Mutational analysis of a nanobody designed against a DUF3301 domain-containing protein

The target was a DUF3301 domain-containing protein from an Oceanospirillaceae bacterium.

Target sequence: MDLGWLLIPLLAGMWFWWDTSAAKELARQFAKQQCELQQLQLLDDTVALKKTRLQRSSAGHMTLERTFHFEFSGDGDQRVQGYLLLLGRKMQKVHLDIHRIH

Starting nanobody, numbered sequentially along the chain: QVQLVESGGGMVQPGGSLRLSCAASGFTYSDYRDAWVRRAPGKGPEWVSTINSDGSRIYYADSVKGRFTISRDNAKNTLYLQMNSLKPEDTALYYCARAEFRYYPDGLSITYYWGQGTQVTVSS

Predicted starting complex, target first:
């Protein structure tokens, strides 16, 4: 049994897990910034990866598109859903669901 | 499909000037605000400037006031950032963004869209 064949899928899996972990931290930073710009509070520990797709970037390369969900609050008592899409490490879209403005 | 495409980045010496452009296409909703956001190496995103859809409300971060000017050309559906008196700390990847607001009886929802970014490098 050639050990090299076993290493290729293991290294790919470790890269994917590391890349996913790095993307999650970036998503947390983006979500926090977007909430702060609207005077909202990101609820820490709510950022979760919900979907991963393989997509073609604007440059033509295949890239992982990840959808992260999170929760935020504007008035202390309200928990509202949001999501963001990352294409690789670049922000594509952030949605903040219906919430009250003060 | 909606799209924001930035251009105009490059390398300049300190004290130089650049003009960034952001072409918007595919958007049909009329209640929005456009912004420039930058990300320096090793740092989180920093808001730079905001302009509403008719250009009547313009805001700048303190770090760029007096040096940067945001504007828009609605006939070309294009957002601009004129950057003057550039400093090494202005080095960053600059993104344009659009926030769409949808109003409901019990609140609002906001959707942000982001471009791919254009690099600005200020070094001697």
């Amino acid at each position: 049994m050639d050990l090299g064949w076993l290493l290729i899928p293991l290294l790919a899996g470790m890269w994917f897990w590391w890349d996913t972990s790095a993307a999650k931290e970036l998503a947390r930073q983006f979500a926090k910034q977007q909430c702060e710009l609207q005077q909202l509070q990101l609820l820490d520990d709510t950022v979760a990866l919900k979907k991963t797709r393989l997509q073609r970037s604007s440059a033509g390369h295949m890239t992982l598109e990840r959808t992260f969900h999170f929760e935020f609050s504007g008035d202390g008592d309200q928990r509202v859903q949001g999501y963001l899409l990352l294409l690789g490490r670049k922000m594509q879209k952030v949605h903040l669901d219906i919430h009250r403005i003060h | 499909q909606v799209q924001l495409v930035e251009s105009g980045g490059g390398m300049v010496q300190p004290g130089g000037s650049l003009r960034l452009s952001c072409a918007a296409s595919g958007f049909t909703y009329s209640d929005y605000r456009d912004a420039w956001v930058r990300r320096a190496p090793g740092k989180g995103p920093e808001w730079v400037s905001t302009i509403n859809s008719d250009g009547s409300r313009i805001y700048y971060a303190d770090s760029v006031k007096g040096r940067f000017t945001i504007s828009r050309d609605n006939a070309k559906n294009t957002l601009y950032l004129q950057m003057n008196s550039l400093k090494p700390e202005d080095t960053a990847l600059y993104y344009c963004a659009r926030a769409e607001f949808r109003y409901y009886p019990d609140g609002l929802s906001i959707t942000y869209y982001w471009g791919q970014g254009t690099q600005v490098t200020v070094s001697s």

Every structure and binding outcome described here was computed rather than measured.

L108D, in the binder's CDR3 loop, lowered predicted binding relative to the starting design, the initial baseline. L108 had packed against target I101 and made backbone hydrogen bonds with target H99. The aspartate mutant could not be placed reliably on the target, possibly because a short, charged side chain is a poor partner for isoleucine.

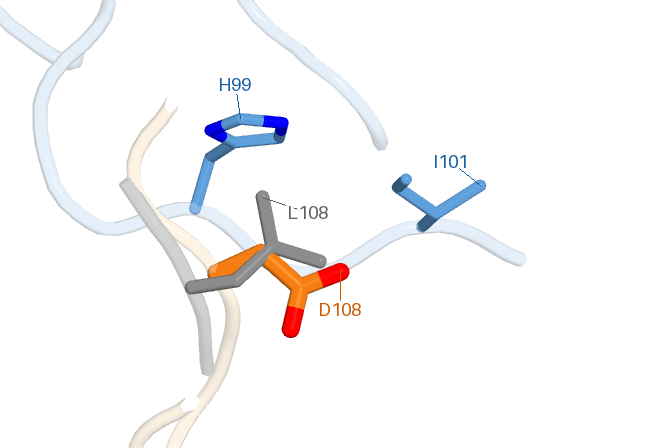
L108D beside target H99 and I101, with the old side chain in gray, the new one in orange and target residues in blue. In every panel, a dashed line is a polar contact in that particular model; some don't hold up in repeat predictions, and the text doesn't count them.

Predicted binding for the L108R mutant was stronger than for the baseline. Arginine kept the contacts with target H99 and I101 and added a hydrogen bond to target Q38, while binder Y103 also came to rest on I101. Its long aliphatic stem probably stood in for leucine while its polar tip reached the glutamine. This mutant became the baseline.

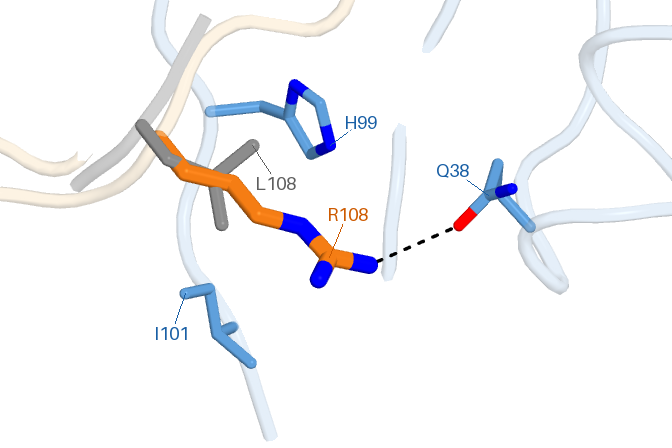
L108R with target Q38, H99 and I101.

G107H/S109W was a large loss for predicted binding. Binder G107 had only grazed target residues I98 to I101, and S109 had packed against target D97 and I98. No reliable binding mode emerged for the mutant. Added bulk beside this target loop was a plausible cause, but the two mutations were not tested separately.

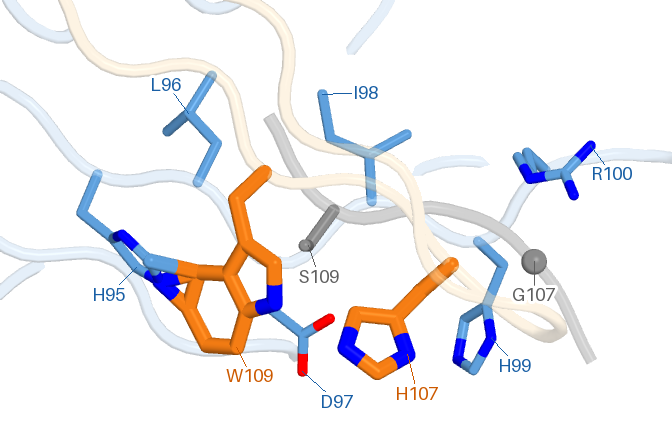
G107H/S109W with target residues H95 to R100.

A99M in the binder's CDR3 left predicted binding about level with the baseline. Alanine had made no consistent target contact, and methionine merely brushed target Q38. Although binder Y112 gained packing against target L96, the longer side chain appeared to add little and was not retained.

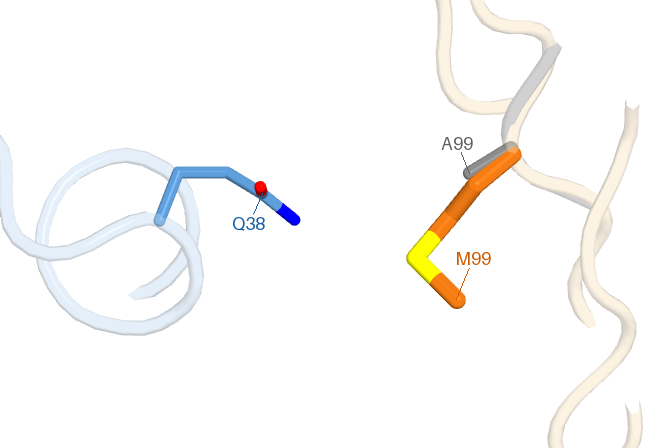
A99M with target Q38.

Modelled binding for the Y103I mutant was weaker than for the baseline. The CDR3 tyrosine had lain against target I101, whereas isoleucine made no persistent contact, suggesting that the shorter, branched side chain lacked the reach of the ring.

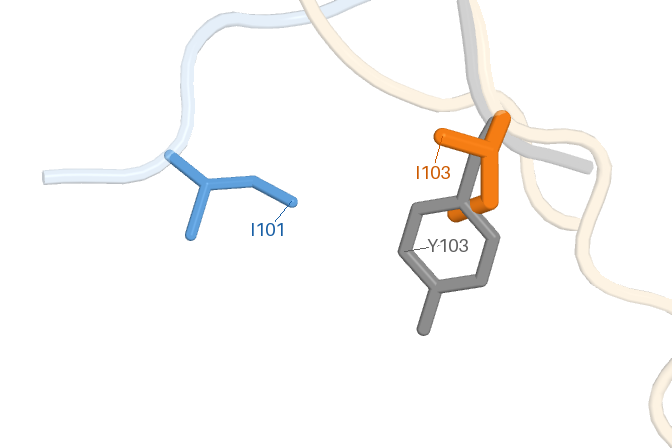
Y103I with target I101.

R108P was a major loss for predicted binding. Arginine had engaged target Q38, H99 and I101, but the proline mutant yielded no dependable pose. Proline has no amide hydrogen and restricts the main chain, so it probably disturbed the backbone pairing with H99 as well as removing the side-chain bond to Q38.

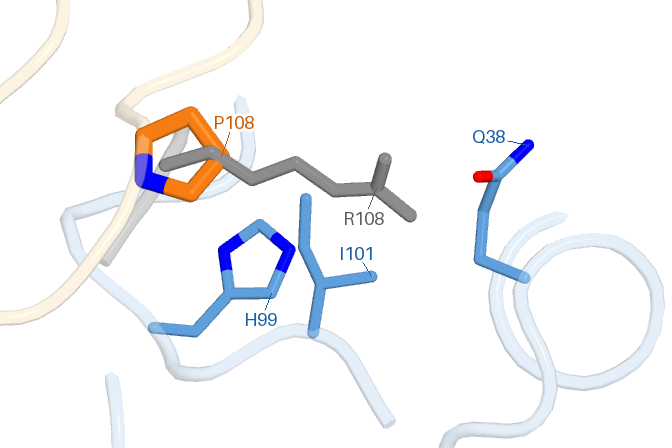
R108P with target Q38, H99 and I101.

I110Y in CDR3 reduced predicted binding relative to the baseline. Like isoleucine, tyrosine packed against target Q38 and L96 and paired with the L96 backbone, but it lost the packing on target H99. Binder Y112 also lost its hydrogen bond to Q38, and binder W47 and Y103 no longer packed against target L37 and I101, respectively. The larger ring may have displaced its neighbours.

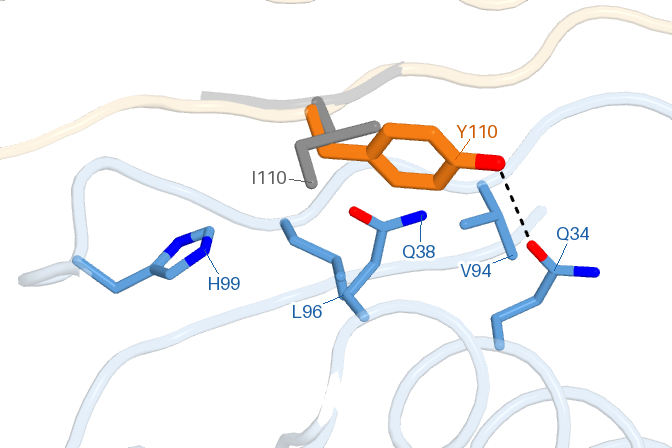
I110Y with target Q34, Q38, V94, L96 and H99.

Computed binding for the Y112W mutant was stronger than for the baseline. This CDR3 tyrosine had packed against target Q34 and V94 and hydrogen-bonded to target Q38. Tryptophan preserved the backbone pairing with V94 but concentrated its side-chain contacts on Q34, through both packing and a hydrogen bond. The indole, a flat surface with its own hydrogen-bond donor, may have suited this helical glutamine. The baseline now carried L108R/Y112W.

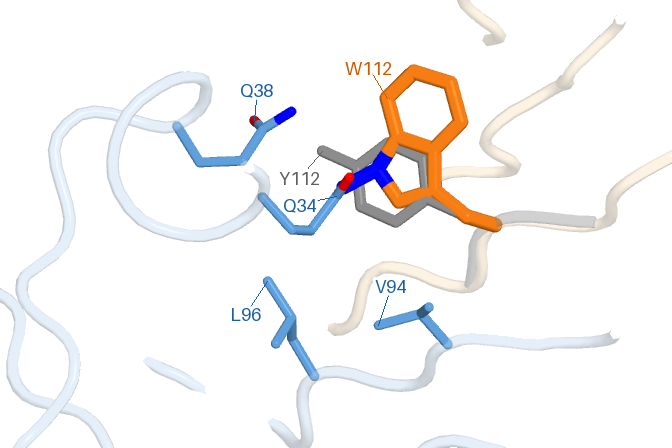
Y112W with target Q34, Q38, V94 and L96.

T111R was a large loss for modelled binding. The CDR3 threonine had packed against K93 and hydrogen-bonded to H95, both on a target strand. Arginine lost these contacts and put a positive charge near K93, making repulsion a likely cause. The binder shifted on the target: its D106 and R108 formed new backbone hydrogen bonds, its W47 moved from target Q34 to F30, and its P45 and Y103 lost their packing on target Q33 and I101.

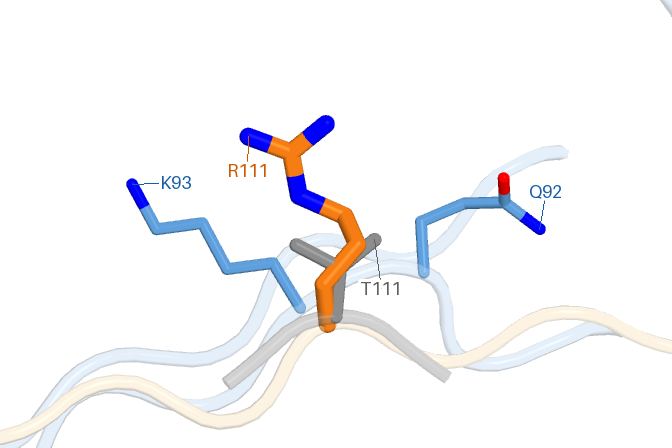
T111R with target Q92 and K93, the old binder superimposed on the new pose.

R108L, which restored the binder's original leucine, weakened predicted binding relative to the baseline. The contacts with target Q38, H99 and I101 gave way to glancing ones with target L96, D97 and I98. Leucine had held H99 and I101 in the starting design, so its placement seemed to depend on the surrounding sequence, but arginine was favored in both settings.

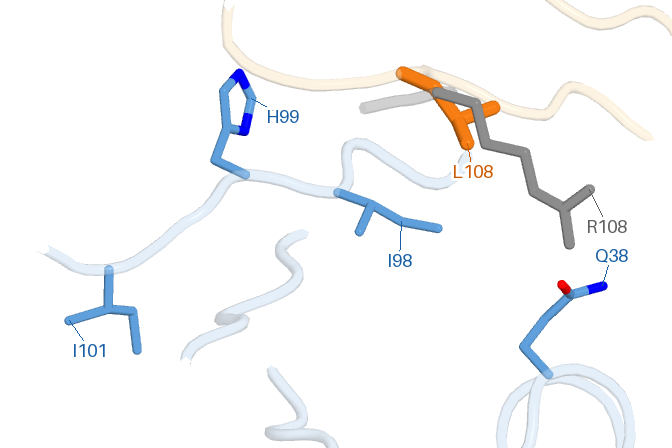
R108L with target Q38, I98, H99 and I101.

Predicted binding for the R108Y mutant was lower than for the baseline. Tyrosine exchanged the arginine's contacts for packing and a backbone hydrogen bond with target I98. Binder Y104 and S109 lost their own packing on I98, and Y103 left target I101, suggesting that the ring was accommodated at the expense of the rest of the loop.

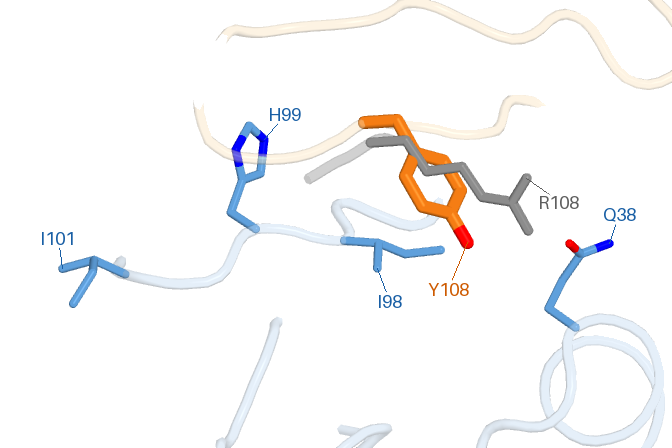
R108Y with target Q38, I98, H99 and I101.

Y104V was roughly neutral for predicted binding. Both side chains packed against target I98, so a small hydrophobic group seemed sufficient at this CDR3 position. The baseline kept its tyrosine.

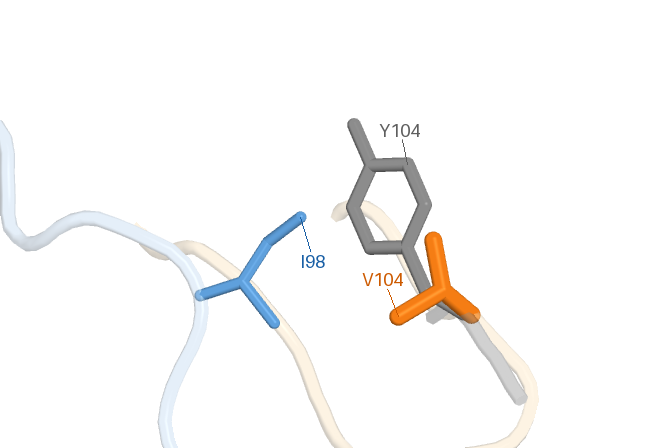
Y104V with target I98.

S109Y on the binder sharply reduced predicted binding relative to the baseline. Tyrosine retained the serine's packing against target D97 and I98 and added target H95, so the contacts did not explain the loss. Together with G107H/S109W, the result suggested that large aromatic residues were poorly tolerated here.

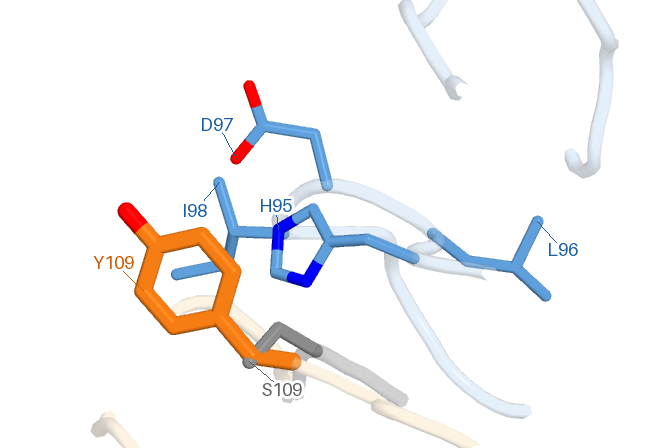
S109Y with target H95, L96, D97 and I98.

Modelled binding for the G107Y mutant was weaker than for the baseline. Where glycine had only skimmed target I98, H99 and R100, tyrosine packed against them and hydrogen-bonded to R100. Binder D106, R108 and I110 also gained contacts. These additions did not account for the decline, although the loop may have relied on the backbone freedom of glycine.

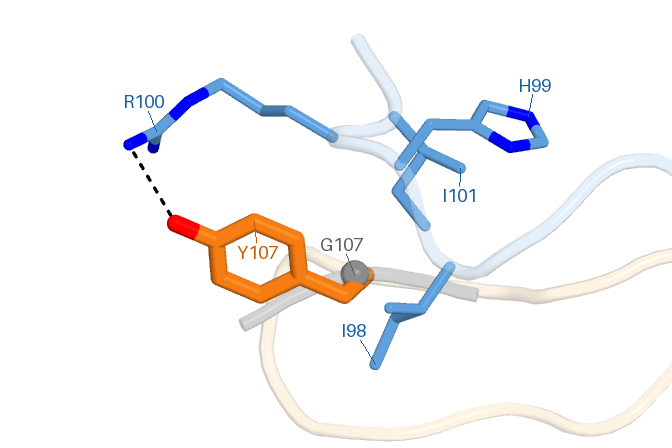
G107Y with target I98, H99, R100 and I101.

R102Y/W112T, both in CDR3, was a large gain for predicted binding and was carried into the baseline. Neither residue at binder position 102 touched the target consistently. T112 gave up the tryptophan's packing on target Q34 but kept a hydrogen bond to it, along with the backbone pairing with target V94. In the binder framework, R39 and Y95 gained packing on target F30, and W114 on target K93, while P45 lost a backbone hydrogen bond to target Q33 and W47 its packing on Q34. A smaller residue at 112 may have let the framework settle against the target helix, or Y102 may have influenced the loop's shape. Neither mutation was tested alone.

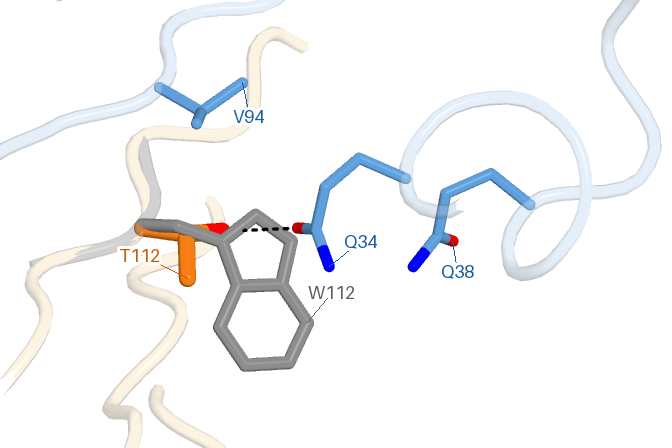
W112T with target Q34, Q38 and V94.

R108D on the binder lowered predicted binding relative to this baseline. Aspartate lost the contacts with target Q38, H99 and I101 and made only a backbone hydrogen bond with target I98. As with R108Y, binder Y103, Y104 and S109 lost packing on the target loop, which suggested that the absence of arginine mattered and not just the negative charge.

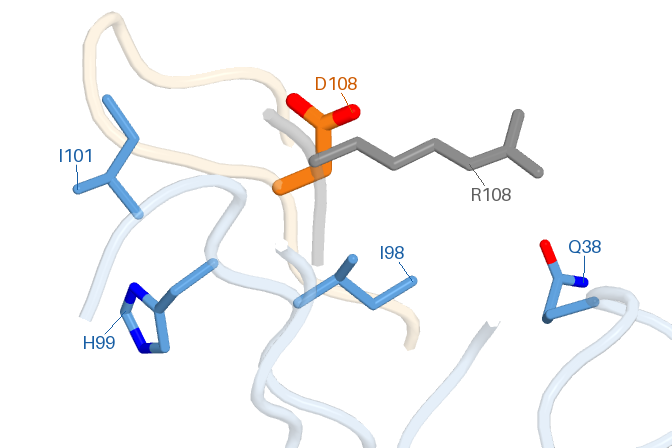
R108D with target Q38, I98, H99 and I101.

The best design carried R102Y/L108R/Y112T relative to the start. Its predicted binding was far stronger than that of the starting nanobody, and its interface was modelled with confidence.

Final sequence: QVQLVESGGGMVQPGGSLRLSCAASGFTYSDYRDAWVRRAPGKGPEWVSTINSDGSRIYYADSVKGRFTISRDNAKNTLYLQMNSLKPEDTALYYCARAEFYYYPDGRSITTYWGQGTQVTVSS

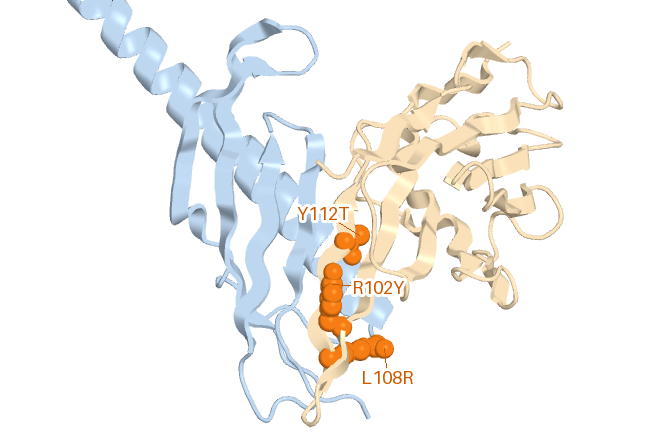
The final complex, with the target in pale blue, the binder in pale orange and the side chains that differ from the start as orange spheres.

Overall, the predictions favored a binder that ran along the target's strand and following loop, with binder positions 108, 110, 112 and 114 pairing backbone to backbone with target H99, L96, V94 and Q92, respectively. Framework residues R39, P45, W47, Y95 and W114 covered the target helix around F30, although none was mutated. Arginine was the best residue tried at binder position 108, where it bridged target Q38 and I101. Isoleucine was preferred to tyrosine at 110, and threonine to arginine at 111. Every residue tried at 112 hydrogen-bonded to a target glutamine, and the best design used a small polar threonine there, together with Y102. Tyrosine at 103 reached target I101, while either tyrosine or valine at 104 served against target I98.

The predictions disfavored proline, aspartate, leucine or tyrosine at binder position 108, a positive charge at 111 facing target K93, and bulky rings in place of binder G107, S109 or I110, even where a ring added contacts.